# Designing a minibinder against a phosphotransferase IIB subunit

The target was the lactose/cellobiose-specific IIB subunit of a phosphotransferase system from Halanaerobiales.

Target sequence: MKILLVCNAGMSTSLLVEKMKEAAENRELDILINAVSCGKFEDSFEEYDVVLLGPQIKYKEKSMRKIAEAKGTALDVVDSAAYGMVDGEKALDQAIQLVKQ

Starting binder: SPSSYFYLLTLYYDEEEKKIFLLADGIGVLDIKVDKTVSPDEAEKIVKELIEEAERKGFKEIAKDLRKVLEAVREVKRVGKVKPIHIYHYRKKR

The two are predicted to dock like this:
């Protein structure tokens, strides 16, 4: 499974990715996790199974969802508590649940 | 008792729709979450209320950052544009 985080540029995004990777490793899951800025979204998302948006760019959700869903890519906004507390387990759960829908 | 806290503040102005997206979420500092698109007048009202809550609770850091958000709302009302605000703060209790 391949997860793409999209954010506005943030000091916490790389740490959240690291925490999500740690969670995946602890569960022995084969999961690829990367992050890009908003400007790279359209060029990057097709290689991934699921896109998670940072909560600070939630205002882009409607437009980005339309783009992603036209190509069959699932998209959701990271829970702001999980993002703010850098909760890799919860963010990973959110992505896994979205793919299983 | 609060041990760790964060807050996220975002202001983005959509010049075409003339609406402000306002995010204010702060576990351990604010009791309520705001993540909605509203008029500039409504945004000013909401941000003023958040400042009052933060000051009442003695949270000077978020109150100072919320005042930056308030000034941005007022700039939108004066000139119809503003640079987005994205503030993230995290503090781990020792």
């Amino acid at each position: 499974m391949k997860i793409l985080l999209v954010c506005n540029a943030g000091m916490s995004t790389s740490l959240l990715v690291e925490k999500m990777k740690e969670a995946a490793e602890n569960r022995e899951l084969d999961i690829l996790i990367n992050a890009v800025s908003c400007g790279k979204f359209e060029d990057s998302f097709e290689e991934y199974d699921v896109v998670l948006l940072g909560p600070q760019i939630k205002y882009k959700e409607k437009s980005m969802r339309k783009i992603a869903e036209a190509k069959g890519t699932a998209l959701d906004v990271v829970d702001s508590a999980a993002y703010g507390m850098v909760d890799g387990e919860k963010a990973l759960d959110q992505a896994i649940q979205l793919v299983k829908q | 008792s609060p041990s760790s806290y964060f807050y996220l503040l975002t202001l983005y102005y959509d010049e075409e729709e003339k609406k402000i997206f306002l995010l204010a979420d702060g576990i351990g500092v604010l009791d309520i979450k705001v993540d909605k698109t509203v008029s500039p007048d409504e945004a000013e009202k909401i941000v003023k209320e958040l400042i009052e809550e933060a000051e009442r609770k003695g949270f000077k850091e978020i109150a100072k950052d919320l005042r930056k958000v308030l000034e941005a709302v007022r700039e939108v009302k004066r000139v119809g544009k503003v640079k987005p605000i994205h503030i993230y703060h995290y503090r781990k209790k020792r």

No binder here was made or tested; all structures and binding effects are predictions.

## Strand 4 and the contacts with target Tyr59

The first mutant carried H86F. Binder His86, on strand 4, had packed against target Asn8 and hydrogen-bonded to it. Compared with the starting template, the mutant showed a large loss of predicted affinity. It could not be placed reliably on the target, so no new contacts explained the loss.

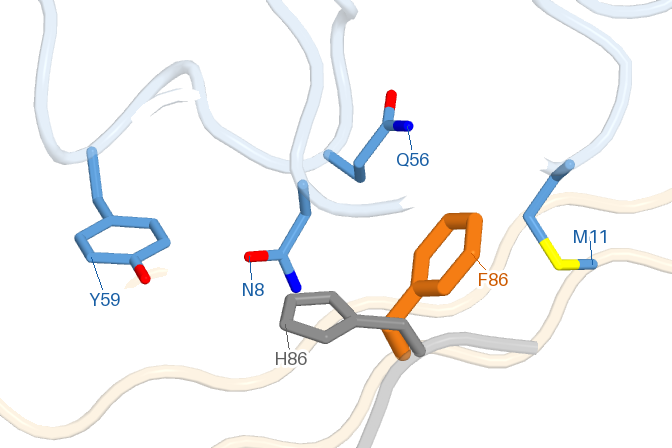
H86F near target Asn8, Met11, Gln56 and Tyr59, with the old side chain gray, the new one orange and target residues blue. These views use one predicted model apiece and draw its polar contacts as dashes; a bond that most other predictions lack is treated as absent in the text.

The next mutant paired H86F with Y90R, replacing a strand 4 tyrosine that lay against target Met85. It likely ranked alongside the template as a binder and was not kept. Phe86 met target Asn8, Gln56 and Tyr59, while Arg90 touched Val86. Arginine apparently offset the cost of H86F alone.

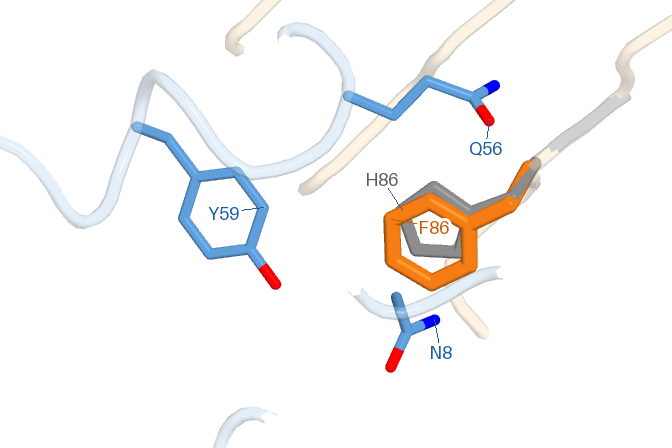
H86F with target Asn8, Gln56 and Tyr59.

Y12I and F21M replaced aromatic residues on strands 1 and 2. Both had contacted target Tyr59, and Phe21 also Lys58. The predicted effect on affinity was strongly detrimental. No dependable complex emerged; flat rings may cover Tyr59 better than aliphatic chains, though neither change was examined alone.

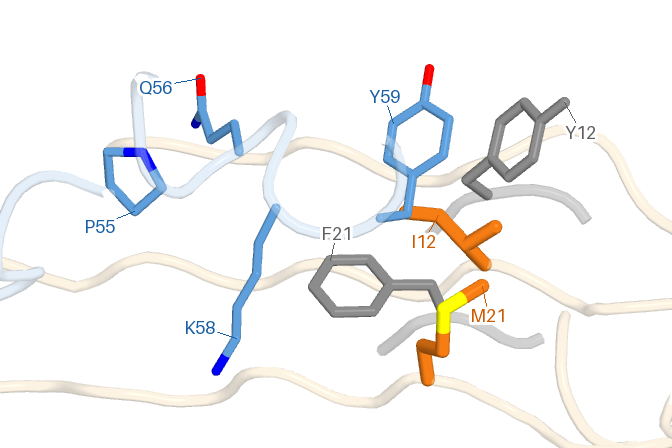
F21M and Y12I with target Pro55, Gln56, Lys58 and Tyr59.

H86F, at the contact with target Asn8, was then combined with E52K in helix 1 and R94Q at the C-terminus, neither at a steady contact. This variant was predicted to reduce binding relative to the template. Its placement was uncertain, leaving each change's role unclear.

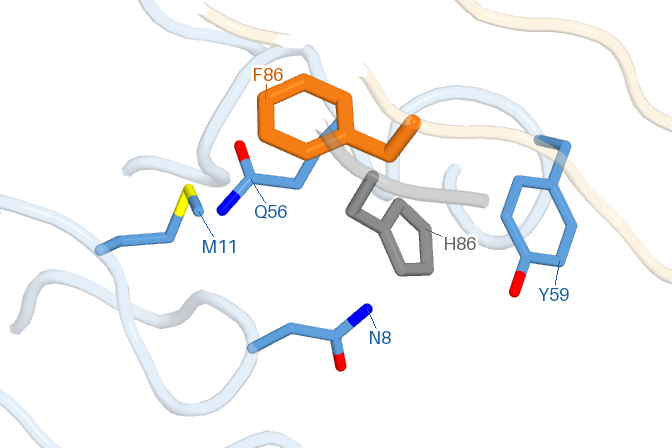
H86F beside target Asn8, Met11, Gln56 and Tyr59.

## Strands 1 and 2

T10R, L23A and K33R came together. Binder Thr10 had hydrogen-bonded to target Gln56, Leu23 had rested on Pro55 and Gln56, and the loop residue Lys33 had hydrogen-bonded to Ser80. The target was expected to find this mutant a much looser partner. No reliable binding mode appeared. Arginine may have crowded position 10 while alanine left a gap at 23.

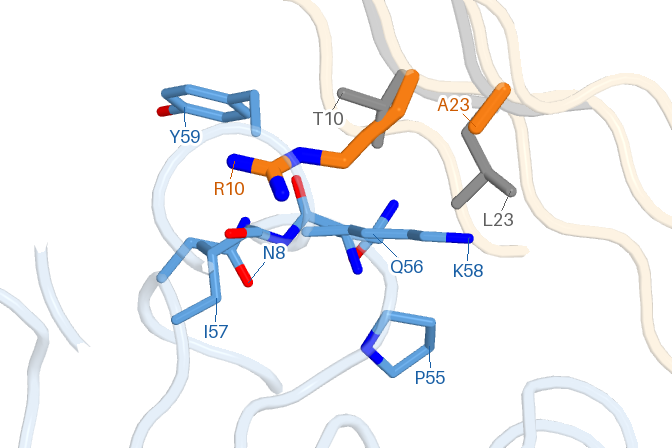
T10R and L23A, overlaid on the earlier design's pose, with target Asn8, Pro55, Gln56, Ile57, Lys58 and Tyr59.

Y7F on strand 1 and K83E in a loop altered residues with no steady target contact. Against the template, this mutant showed a gain in predicted affinity, and it became the new template.

Neither new residue engaged the target, but contacts shifted elsewhere. Binder Thr10 now bonded to the backbone of target Gln56 and packed against Tyr59, and binder Tyr90 reached Val86. Binder Leu8 and Leu23 lost target Tyr83 and Gln56, respectively. The benefit was probably indirect and could not be assigned to either change.

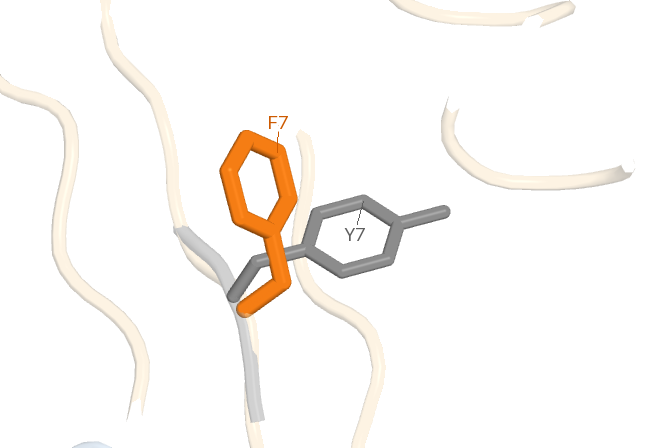
Y7F, with no target residue near enough to be drawn.

F6V and F21I removed rings from strands 1 and 2. Binder Phe6 had covered target Ala81, Gly84 and Met85, and Phe21 had contacted Lys58 and Tyr59. The mutant likely ranked far below the template. Its position on the target was unresolved. Small residues such as alanine and glycine leave room for a ring, which valine may have failed to fill.

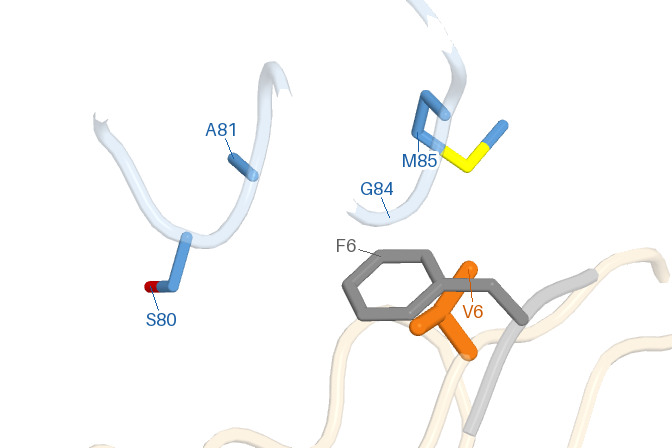
F6V with target Ser80, Ala81, Gly84 and Met85.

L8Y and I87N were next combined with F21I, at the contact with target Lys58 and Tyr59. Binder Leu8 had only grazed target Pro55, Gln56, Ser80, Tyr83 and Gly84, while the backbone of Ile87 bonded to Gln56. The computed effect on affinity was severely detrimental, and no trustworthy complex formed. Every mutant lacking Phe21 had fared badly, suggesting its ring mattered, although each carried other changes.

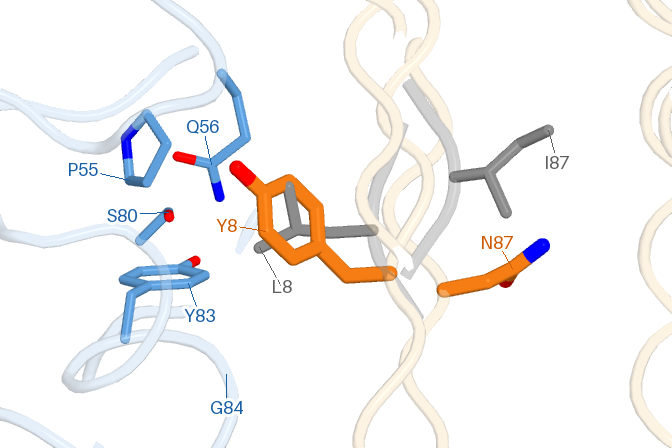
L8Y and I87N with target Pro55, Gln56, Ser80, Tyr83 and Gly84.

## Positions 87 and 90 on strand 4

I87H alone altered the residue whose backbone bonded to target Gln56. It was predicted to reduce binding. That bond survived, but binder Thr10 lost its contacts with target Tyr59 and the Gln56 backbone, and binder Asp25 stopped packing against Ser80. Binder Leu8, Thr10 and Leu23 regained their starting contacts. Isoleucine, which favors β-strands, may have helped hold the sheet in position.

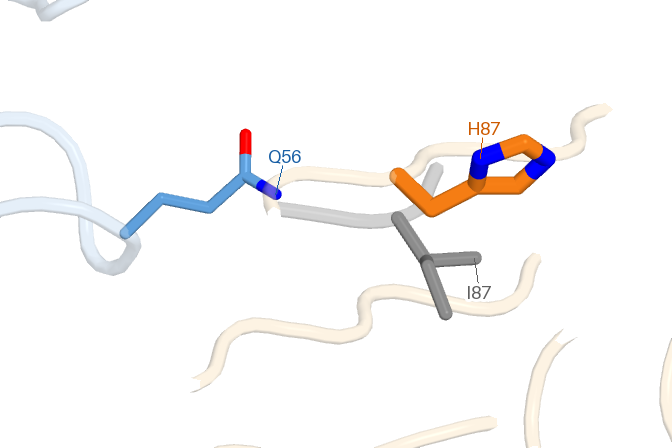
I87H with target Gln56.

K33Y, I87Y and Y90H replaced the binder residues contacting target Ser80, Gln56, and Met85 with Val86, respectively. The modelled mutant was a much looser partner than the template. Tyr87 kept the backbone bond, but Tyr33 lost the hydrogen bond to Ser80, and His90 merely brushed the target. Other contacts shifted as with I87H, hinting again that a ring suited position 87 poorly.

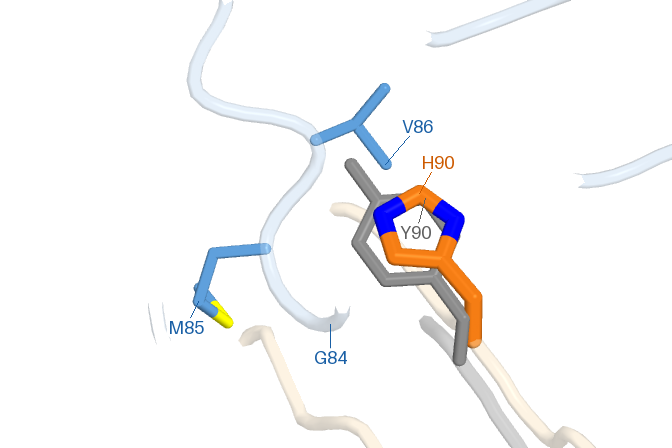
Y90H with target Gly84, Met85 and Val86.

Y90N shortened the side chain lying against target Met85 and Val86. The mutant showed essentially no change in predicted affinity and was not kept. Asn90 traded that packing for a hydrogen bond to the backbone of target Gly84, perhaps an even exchange. Binder Tyr88 lost contact with target Ser12, and binder Lys92 no longer lay near the like-charged target Lys19.

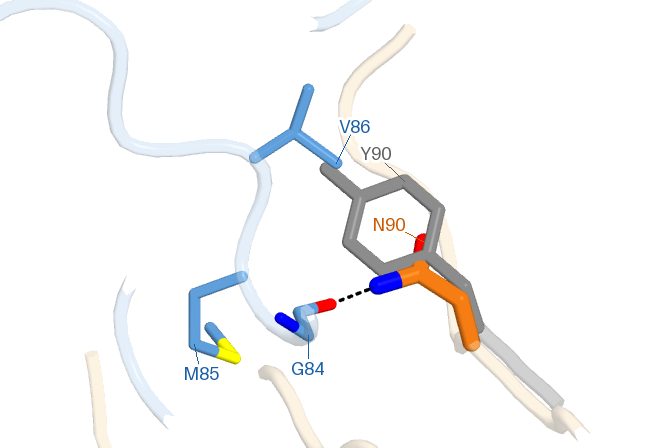
Y90N with target Gly84, Met85 and Val86.

Y90R was then made alone at the same contact with target Met85 and Val86. This binder likely ranked above the template, and it was carried forward. Arg90 touched only Val86, and binder Tyr88 again lost Ser12. Arginine's long chain can pack while its charge stays in water, but the contacts did not clearly account for the gain.

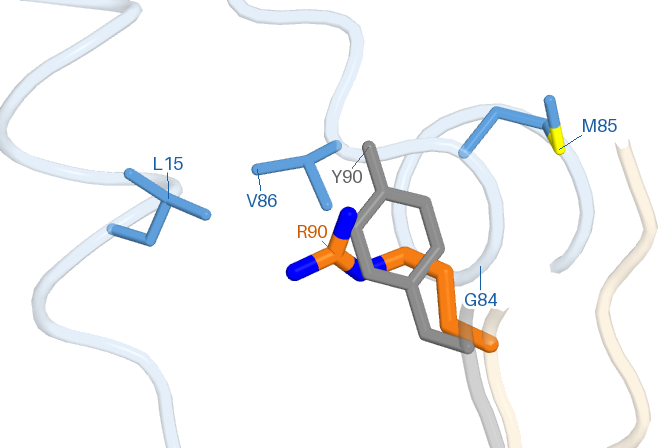
Y90R with target Leu15, Gly84, Met85 and Val86.

## Position 86 and the loops

H86F was paired with V69I in helix 2. Binder Val69 made no steady target contact, while His86 now bonded to target Asn8 and packed against Gln56. The predicted effect on affinity was strongly detrimental. Phe86 met Met11 and Gln56, and Ile69 stayed clear. Binder Leu9 and Thr10 lost their hydrogen bonds to target Gln56; Thr10 also left Tyr59 and bonded to the Pro55 backbone. Strand 1 may have been seated less well.

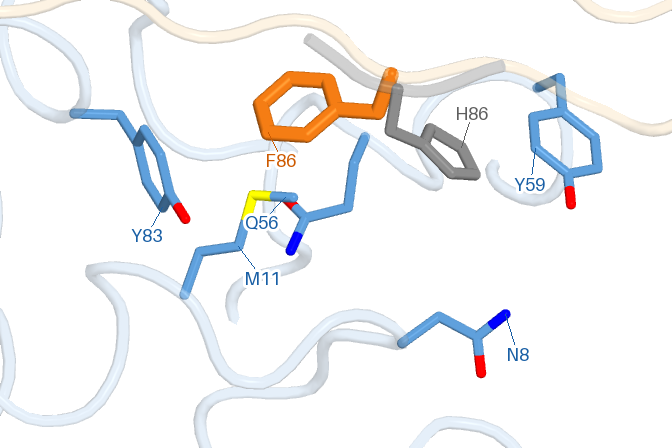
H86F with target Asn8, Met11, Gln56, Tyr59 and Tyr83.

Another mutant combined H86F, at the contact with target Asn8 and Gln56, with S3P and I32E, at loop positions lacking steady contacts. It was predicted to improve binding and became the template.

Binder Pro3 packed against target Met85, Phe86 lay on Gln56, and Glu32 made no steady contact. Binder Tyr88 regained target Ser12, while Asp35 lost packing against Lys58 but kept its salt bridge. The hydrogen bonds of Leu9 and Thr10 shifted as in the previous mutant, but Thr10 retained Tyr59. That and the added nonpolar contact may have helped, although no single change could be credited.

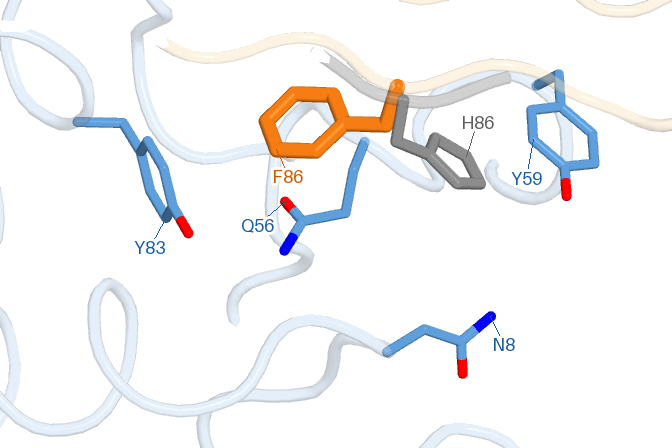
H86F with target Asn8, Gln56, Tyr59 and Tyr83.

P84M replaced a loop proline that rested on target Tyr59. The target was expected to find this a looser partner. Met84 only skimmed Asn8, Gln56 and Tyr59. Binder Phe86 gained target Met11, but Thr10 lost Tyr59 and Tyr88 lost Ser12. Proline's rigid ring probably both fitted the tyrosine and braced the loop.

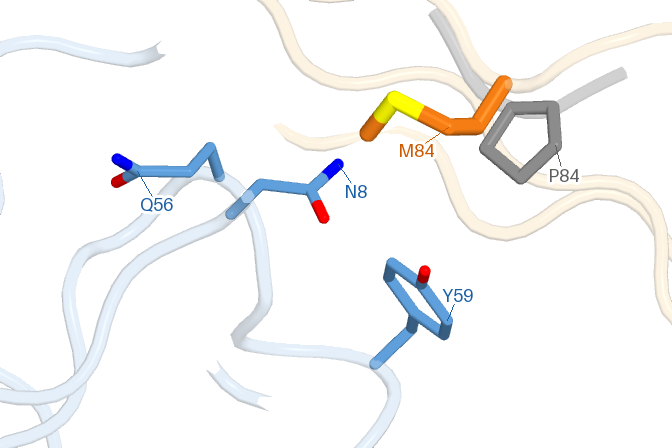
P84M with target Asn8, Gln56 and Tyr59.

L23R and D25N on strand 2 were combined with F86H. Binder Leu23 had contacted target Pro55, Asp25 had packed against and hydrogen-bonded to Ser80, and Phe86 had touched Gln56. The mutant showed a large loss of predicted affinity and could not be placed reliably. A charged arginine against nonpolar Pro55 was one plausible cause.

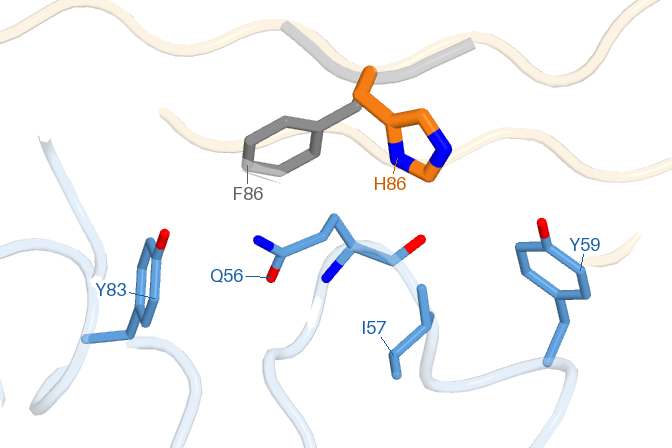
F86H, overlaid on the earlier design's pose, with target Gln56, Ile57, Tyr59 and Tyr83.

## What the target wants from a binder

The best design carried S3P, Y7F, I32E, K83E, H86F and Y90R. It was predicted to bind far better than the starting binder, through a confidently modelled interface.

Final binder: SPPSYFFLLTLYYDEEEKKIFLLADGIGVLDEKVDKTVSPDEAEKIVKELIEEAERKGFKEIAKDLRKVLEAVREVKRVGKVEPIFIYHRRKKR

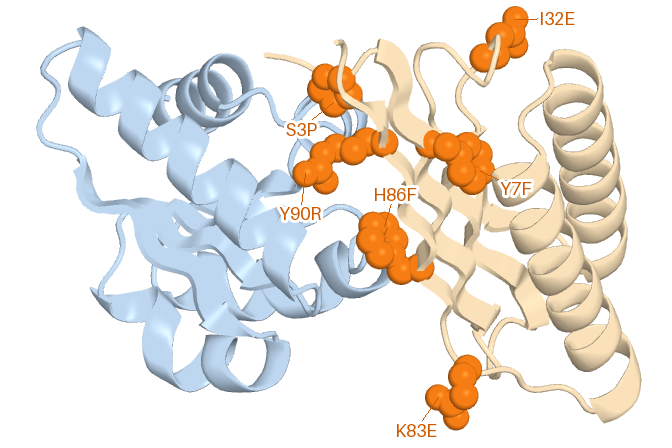
The final complex, with the target pale blue, the binder pale orange and side chains differing from the start as orange spheres.

Around target Pro55, Gln56 and Tyr59, the predictions favored aromatic binder residues at 12 and 21, a small hydrogen-bonding threonine at 10, leucine at 23 and proline at 84. Along target Ala81 to Val86, they favored Phe6 and Tyr88 over Gly84, Pro3 and Ile27 against Met85, and Arg90 beside Val86. Binder Asp25 and Lys33 supplied hydrogen bonds to target Ser80, and Asp35 countered the charge of target Lys58.

The clearest evidence, from single changes, supported Pro84, Ile87 and Arg90; the other preferences rested on combined changes or contacts alone. The predictions argued against rings at 87, a flexible methionine at 84, and combinations that removed the rings at 6, 12 or 21 or replaced Leu23. Phenylalanine at 86 was favored only in the right company, so it should be judged together with the changes around it.